User: The target is a response regulatory domain-containing protein from the FCB group.

Target sequence: MEKLFIILVEDQPEVLRAIASDLREFEDDFVIEECQSADEAWDVMKRAEERGGYVVLIVSDHVMPNQTGVEFLTRVHRDGRFRHTRKILLTGLATHQDTIRAINQAAIDQYIEKPWKRDDLVAKARRLITEYILENGFDYQSYQGVLDSAVLLQRMRNNP

Starting minibinder: MVKYTKEELKALLIEINQQFLEARKKYGAGSPEFKKEYDRLFGEEIKAIGDNPEVFNEVIDDMN

Predicted complex (target, then binder):
């Protein structure tokens, strides 16, 4: 039985706990790993992959010791083991021009401005998880309680 | 557009990250002062990366 992973990366424990709390609805179907650094996250991701697991989603803060979230997520993007992993960056970003360039460099799927709203984080995570499940051939019916129905319907219309 | 060598871009990115951490420590993550510094530093970071995409790839290769 494959295990599907959600990786949370945030060096501040209170913020990490808040992210994990917001995403708790996914914990019955996904292994949620809370990591306090990019290095810890990298080690967890490699171990998950080595044991036949799949890293579905990373939610990473930007400001962290040693490397930023953009640097970390770009590193993930360039690794073939994680080429399909969906990526959310939590950021204080204010400009659209800079956001477009960051999207291209790190292949970041979503930005969420801090402070975030729980419902916005959950909705974006659900959509990206659903896209991963459908695009990578997992049995979506096994995850029906947590998937985004709008994405499912859109996919069914486009692939009759 | 400012072009950097790999060593120059790496040094810049390290300096920017240290400034992020110092601003967070000084002002607090939820403060308007931190948000102002964050926006400035993030803008500098993303512009440097965007202006130097092949060099940035070399910096990332060193991390792997």
């Amino acid at each position: 039985m494959e295990k599907l992973f959600i990786i949370l990366v945030e060096d501040q424990p209170e913020v990490l706990r808040a992210i994990a709390s917001d995403l708790r609805e996914f914990e019955d179907d996904f292994v949620i790993e809370e990591c306090q650094s990019a290095d810890e996250a990298w080690d967890v991701m490699k171990r998950a992959e080595e044991r036949g697991g799949y890293v579905v989603l990373i939610v990473s803060d930007h400001v962290m010791p040693n490397q930023t979230g953009v640097e970390f997520l770009t590193r993930v993007h360039r690794d073939g083991r994680f080429r399909h992993t969906r990526k959310i960056l939590l950021t204080g970003l204010a400009t659209h021009q800079d956001t477009i360039r960051a999207i291209n460099q790190a292949a970041i799927d979503q930005y969420i401005e801090k402070p975030w709203k729980r419902d916005d984080l959950v909705a974006k995570a659900r959509r990206l998880i659903t896209e991963y499940i459908l695009e990578n051939g997992f049995d979506y019916q096994s995850y029906q309680g947590v998937l985004d129905s709008a994405v499912l319907l859109q996919r069914m219309r486009n692939n009759p | 557009m400012v072009k950097y060598t790999k060593e120059e871009l790496k040094a810049l990115l390290i300096e920017i990250n240290q400034q992020f951490l110092e601003a967070r420590k000084k002002y607090g993550a939820g403060s308007p002062e931190f948000k102002k510094e964050y926006d400035r530093l993030f803008g500098e970071e993303i512009k440097a990366i965007g202006d130097n995409p092949e060099v940035f790839n070399e910096v990332i290769d060193d991390m792997n």

Expert: Every structure and binding outcome discussed here is a computational prediction, not a measurement.

User: The first round makes E45Y in the binder. Is binding tightened or loosened?

Expert: Tightened, the prediction suggests. Glu45, in the binder's second helix, hydrogen-bonds to the target's His62 and Thr68 but sits near the like-charged Glu71. Tyr45 lies against all of these plus Val70, and hydrogen-bonds to Thr68 and Glu71. Replacing a repulsive charge with a ring and a hydroxyl probably explains the gain. E45Y enters the baseline.

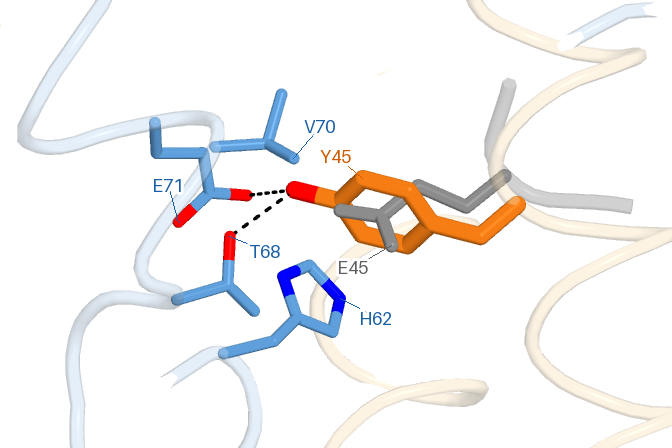
E45Y beside the target's His62, Thr68, Val70 and Glu71, with the old side chain gray, the new one orange and target residues blue. Only one of the repeated predictions is pictured each time, with dashes for its possible hydrogen bonds; a bond that most other predictions lack is treated as absent in the text.

User: Should N17D, K35R and Y45W go forward together for affinity maturation?

Expert: No; they are predicted to undermine binding severely. In the baseline, binder Asn17 hydrogen-bonds to the backbone of target Met64, and binder Lys35 pairs with target Glu113. Aspartate cannot donate a hydrogen bond as asparagine does, and tryptophan is bulkier than Tyr45 and lacks its hydroxyl. No reliable pose emerges, however, and no single mutation can be blamed.

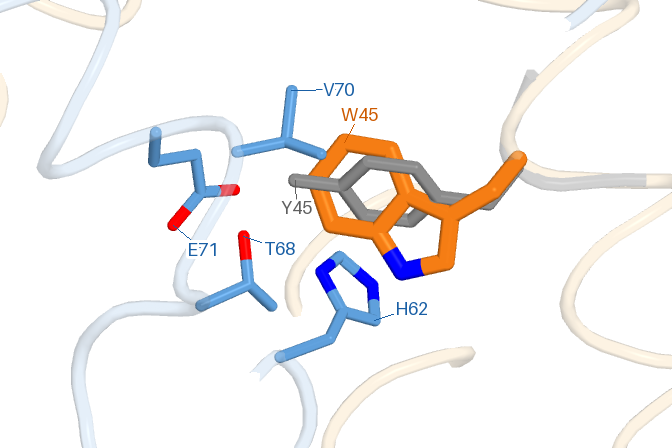
Y45W laid onto the baseline pose, with the target's His62, Thr68, Val70 and Glu71.

User: Does N57Q leave affinity intact?

Expert: No, predicted affinity drops sharply. Asn57, in the binder's third helix, rests against the target's Arg78 and hydrogen-bonds to it. Glutamine offers the same amide on a longer arm, which may fit poorly here, but the variant's placement is too uncertain to show why. The baseline stands.

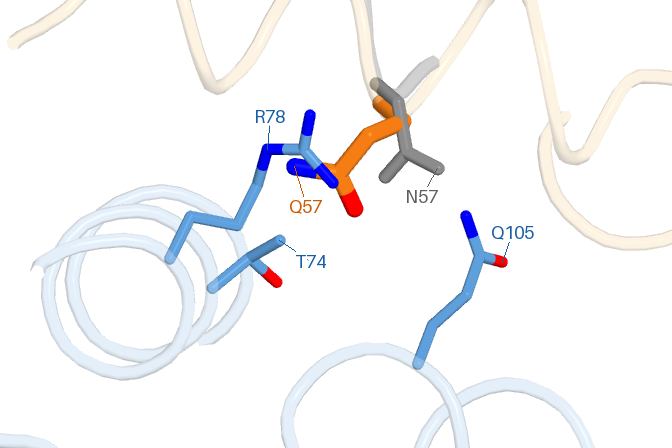
N57Q superimposed on the baseline pose, near the target's Thr74, Arg78 and Gln105.

User: I can only afford variants that improve binding. Does L21K with I46L and F56I qualify?

Expert: It doesn't; computed binding falls steeply. In the baseline, the binder's Leu21 covers the target's Val63, Met64 and Pro65, its Ile46 meets Asp98 and Ala102, and its Phe56 meets Val70, Glu71 and Thr74. The mutations put a charge on a greasy patch and reshape other hydrophobic side chains. Any could be responsible, and there is no trustworthy pose to inspect.

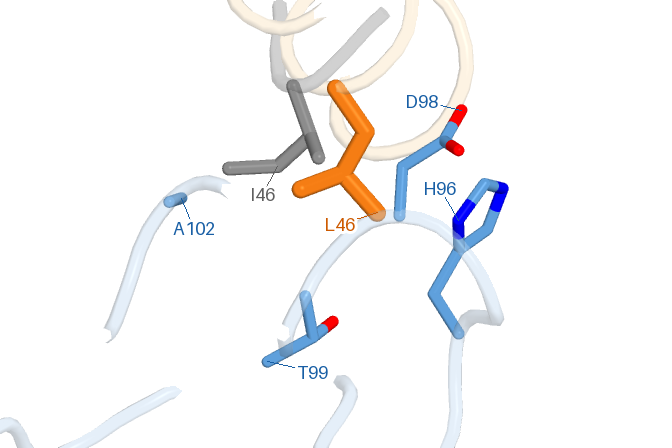
I46L placed on the baseline pose, among the target's His96, Asp98, Thr99 and Ala102.

User: How does R24N affect the bound state?

Expert: The modelled bound state is strongly destabilised. Arg24, in the binder's first helix, forms a salt bridge with the target's Asp11, leans on Gln12 and hydrogen-bonds to the Val63 backbone. Short, neutral Asn24 only grazes Gln12, and the binder also loses contacts with target Met64 and Gly92. This site seems to need arginine's reach and charge, so Arg24 stays.

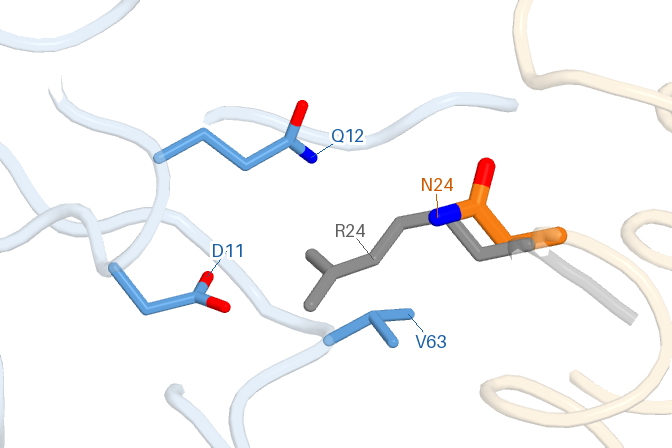
R24N with the target's Asp11, Gln12 and Val63.

User: With N17F, F20V and D51L, is binding tighter or looser?

Expert: Much looser, going by the prediction. Phenylalanine cannot make binder Asn17's hydrogen bond to target Met64, and valine offers less surface than binder Phe20 lays on the target's His62 and Val63. Binder Asp51 has no steady contact to lose. The variant finds no dependable pose, so these remain possible causes, and the set is dropped.

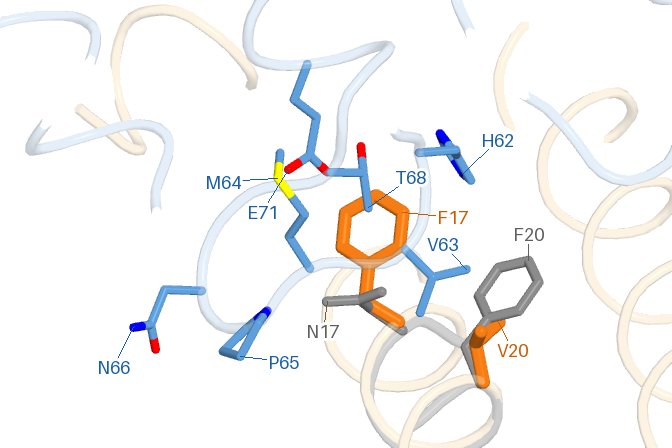
N17F and F20V laid onto the baseline pose, by the target's His62 to Asn66, Thr68 and Glu71.

User: Should L21F go into affinity maturation?

Expert: It is optional; predicted binding is about the same. Like leucine, the binder's Phe21 covers the target's Val63, Met64 and Pro65, so this patch apparently accepts either hydrophobic shape. Elsewhere, binder Phe42 gains contact with target Leu89 and Thr91, while hydrogen bonds to the backbone of target Val63 and Gly92 disappear. The baseline keeps Leu21.

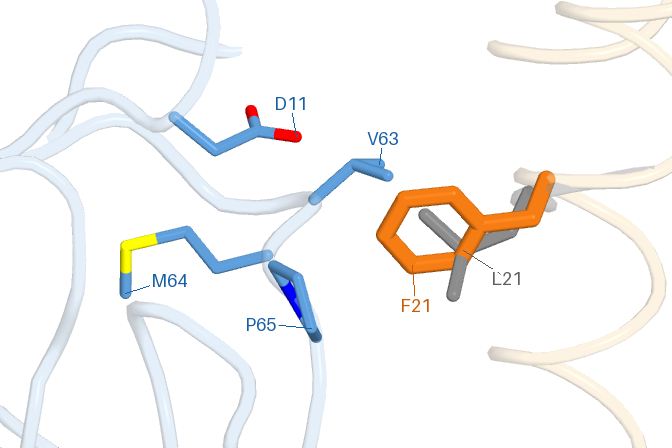
L21F alongside the target's Asp11, Val63, Met64 and Pro65.

User: Is affinity unchanged by D39A?

Expert: No, predicted affinity actually increases. Asp39, in the binder's second helix, presses against the target's Leu93, whereas Ala39 hardly reaches it. Contacts alone don't explain the gain, since some with target Met64 and Gly92 vanish too. Removing a charge beside a hydrophobic residue may help, as may alanine's preference for helices. D39A joins the baseline.

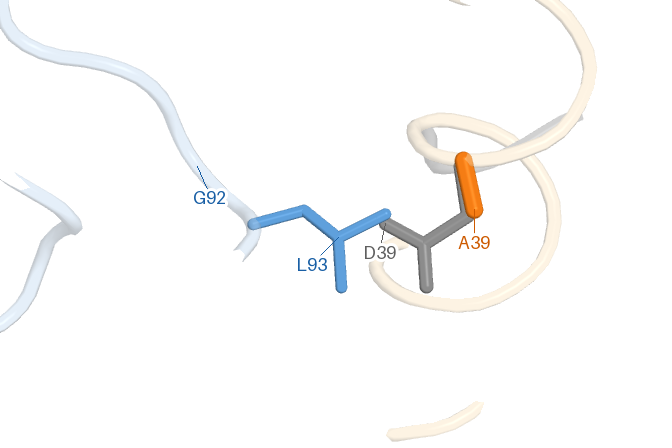
D39A next to the target's Gly92 and Leu93.

User: Does F42T earn a place in a budget reserved for better binders?

Expert: It doesn't; binding is expected to go down substantially. Phe42, in the binder's second helix, sits against the target's His62 and Thr99. Thr42 loses these and touches Leu93 instead. A small, polar side chain probably cannot fill the space the ring occupies, so Phe42 remains.

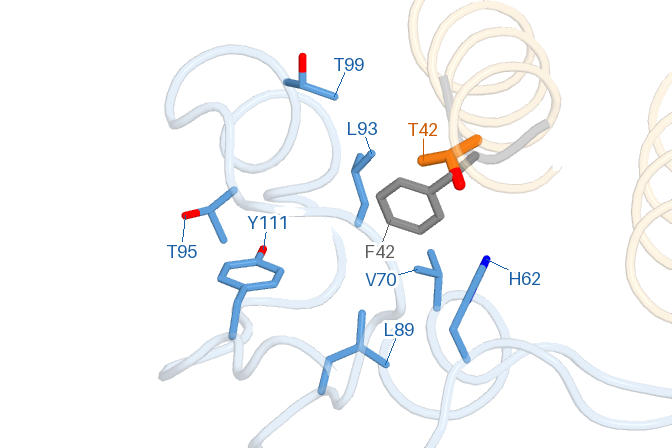
F42T amid the target's His62, Val70, Leu89, Leu93, Thr95, Thr99 and Tyr111.

User: What is the impact of F42H on the bound state?

Expert: It is heavily destabilised in the prediction, with no credible pose. Histidine keeps a ring where the binder's Phe42 meets target His62 and Thr99, but a smaller and more polar one. Together with the threonine result, this suggests that the site wants hydrophobic bulk. The baseline is unchanged.

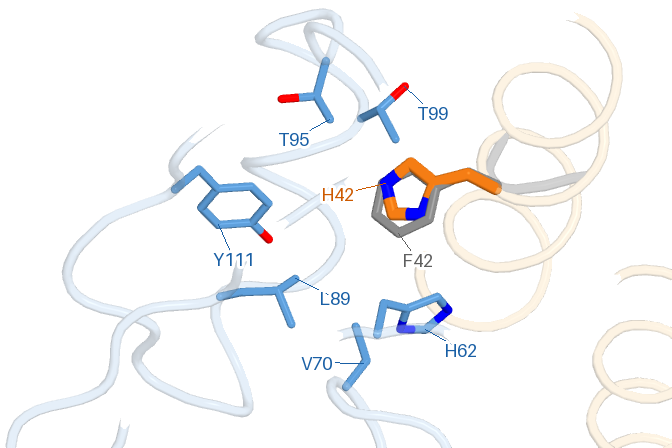
F42H overlaid on the baseline pose, with the target's His62, Val70, Leu89, Thr95, Thr99 and Tyr111.

User: Do A29S, G50A and N57A together tighten or loosen binding?

Expert: They tighten it, as modelled. Binder loop residue 29 skims the target's Gln12 before and after, and residue 50 loses a faint touch on target Ala102. Ala57 gives up asparagine's hydrogen bonds to the target's Arg78 and Gln105, and only brushes Arg78. The contacts don't account for the gain. Alanines at 50 and 57 may steady the binder's helices, but no mutation can be credited alone. All three enter the baseline.

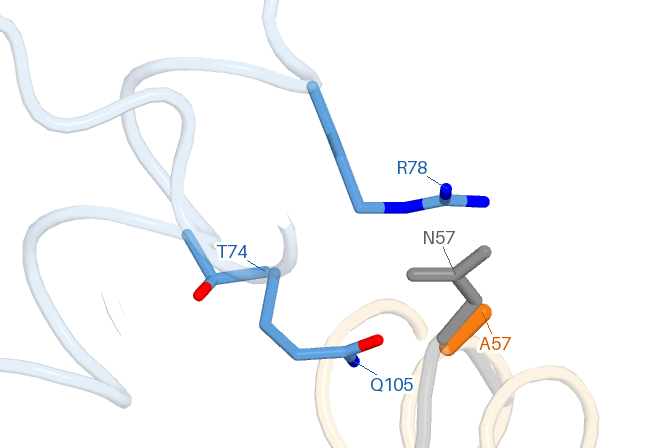
N57A facing the target's Thr74, Arg78 and Gln105.

User: Is F20Y worth taking into affinity maturation?

Expert: Optional; computed binding seems unaffected. Tyr20, in the binder's first helix, retains phenylalanine's contacts with the target's His62 and Val63 and adds a hydrogen bond to His62. That bond may merely repay the cost of taking the hydroxyl out of water. Phe20 stays.

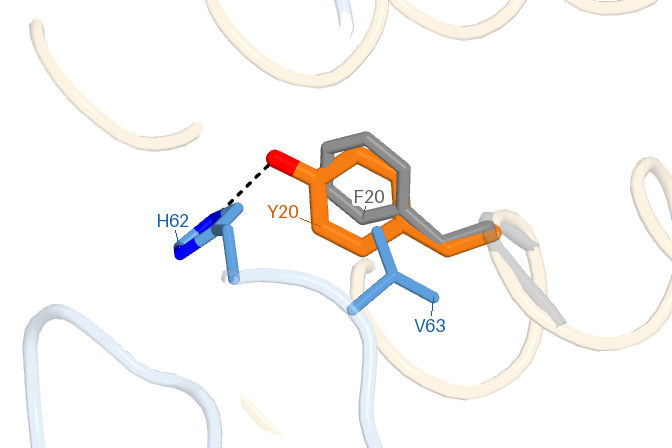
F20Y against the target's His62 and Val63.

User: Does N64Q preserve affinity?

Expert: Yes, predicted affinity is essentially intact. Asn64, the binder's last residue, hydrogen-bonds to the target's Arg75, while the longer Gln64 makes only glancing contact. A bond at a flexible chain end is probably worth little. The baseline keeps Asn64.

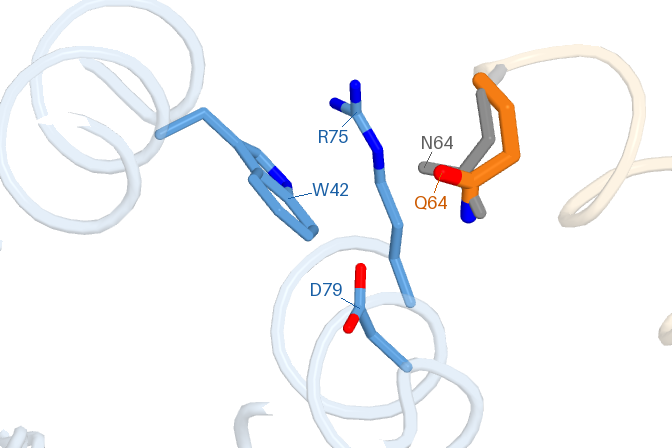
N64Q near the target's Trp42, Arg75 and Asp79.

User: If I pay only for improvements, does G43N qualify?

Expert: It doesn't; predicted binding is flat. Gly43, in the binder's second helix, has no lasting target contact, and Asn43 just grazes the target's Leu93. There seems to be room for the amide but little for it to do, so it is not adopted.

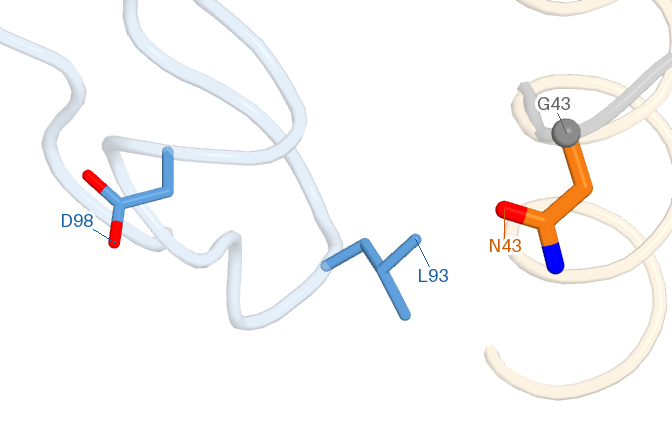
G43N with the target's Leu93 and Asp98.

User: How would you characterise the bound state with L13I, R24A and F42D?

Expert: Greatly destabilised, according to the prediction, which settles on no convincing pose. Binder Leu13 scarcely meets target Glu71, but Ala24 cannot bridge to target Asp11, and Asp42 puts a charge where phenylalanine lies on target His62. The earlier single mutations make positions 24 and 42 likely suspects, though their shares cannot be separated. None is kept.

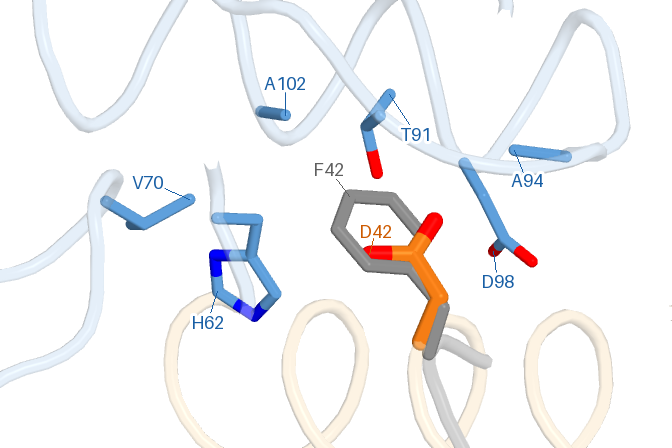
F42D set on the baseline pose, with the target's His62, Val70, Thr91, Ala94, Asp98 and Ala102.

User: With M63I, is binding tightened or loosened?

Expert: Seemingly neither, in the model. Met63, in the binder's third helix, lies along the target's Gln67, Glu71 and Arg75, and its backbone hydrogen-bonds to Arg75. The shorter, branched Ile63 retains only the packing against Arg75. The lost contacts appear to be peripheral, and Met63 stays in the baseline.

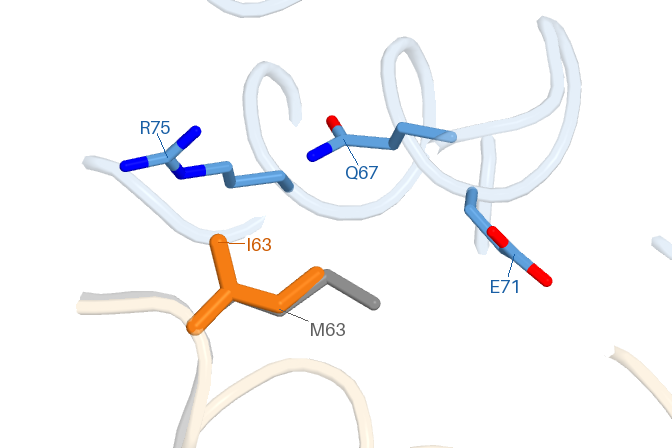
M63I beside the target's Gln67, Glu71 and Arg75.

User: Should S29A, Y45M and A57N be carried into affinity maturation?

Expert: No; they are predicted to weaken binding. The binder's Met45 still touches the target's His62 and Val70 but loses tyrosine's packing and hydrogen bonds with Thr68 and Glu71. Binder Asn57 regains its bond to target Arg78, Ala29 has no steady contact, and new contacts appear elsewhere with target Gln12, Val70 and Gln105. Losing the tyrosine is a plausible cause, but the reversions at 29 and 57 undo part of a helpful set and may also contribute. The baseline holds.

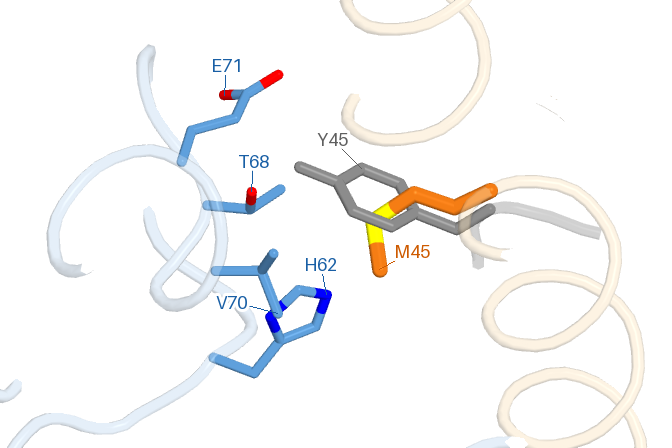
Y45M with the target's His62, Thr68, Val70 and Glu71.

User: Does F20L leave affinity intact?

Expert: Yes, computed affinity hardly moves. The binder's Leu20 lets go of the target's His62 but still rests on Val63. Since phenylalanine, tyrosine and leucine perform alike, covering Val63 may matter more than having a ring. Phe20 is retained.

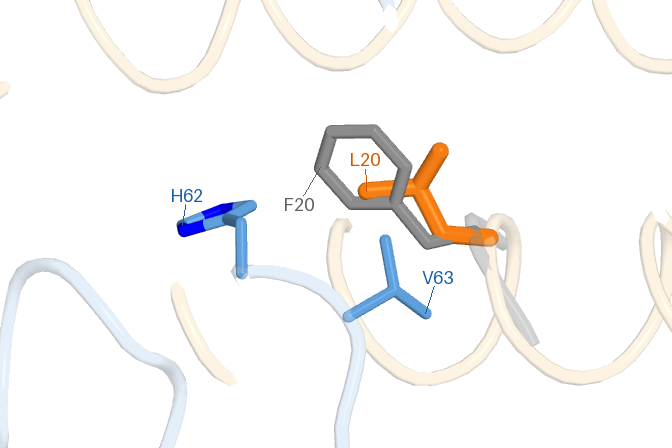
F20L by the target's His62 and Val63.

User: Which design is best overall, and what does this target want?

Expert: The best carries A29S, D39A, E45Y, G50A and N57A. It is predicted to bind far better than the start, with a confidently modelled interface.

Final sequence: MVKYTKEELKALLIEINQQFLEARKKYGSGSPEFKKEYARLFGEYIKAIADNPEVFAEVIDDMN

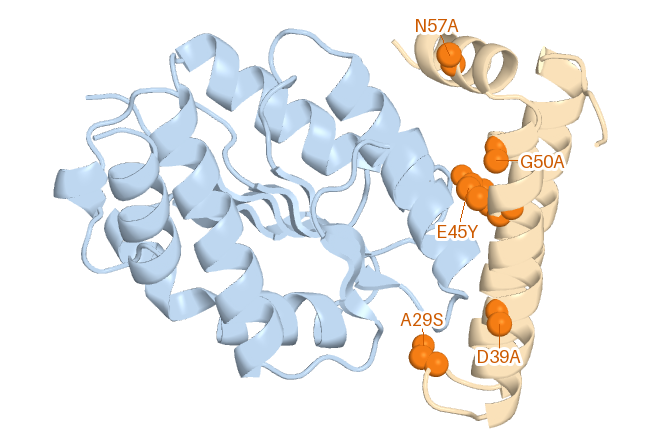
The final complex, with the target pale blue, the binder pale orange and side chains that differ from the start as orange spheres.

The predictions favor three features most clearly. Binder position 24 wants a long, positive arginine reaching the target's Asp11. Position 42 wants a hydrophobic ring against target His62. Position 45 does well with tyrosine, which spans target His62, Thr68, Val70 and Glu71 while supplying hydrogen bonds.

Around these, sizeable hydrophobic side chains at binder positions 20 and 21 cover the target loop from His62 to Pro65, with some freedom of shape. The binder's Asn17 and Tyr38 hydrogen-bond to target backbone, its Phe56 and Ile60 lie on the target helix around Thr74, and its Asp61 pairs with target Arg78, though none of these is tested alone. Alanine is favored at binder position 39, and Ser29, Ala50 and Ala57 are favored as a set. Positions 43, 63 and 64 tolerate the substitutions tried.

The predictions argue against a short, neutral residue at binder position 24, small or polar residues at 42, glutamine at 57, and acidic side chains at 39 and 45, beside the target's Leu93 and Glu71 respectively.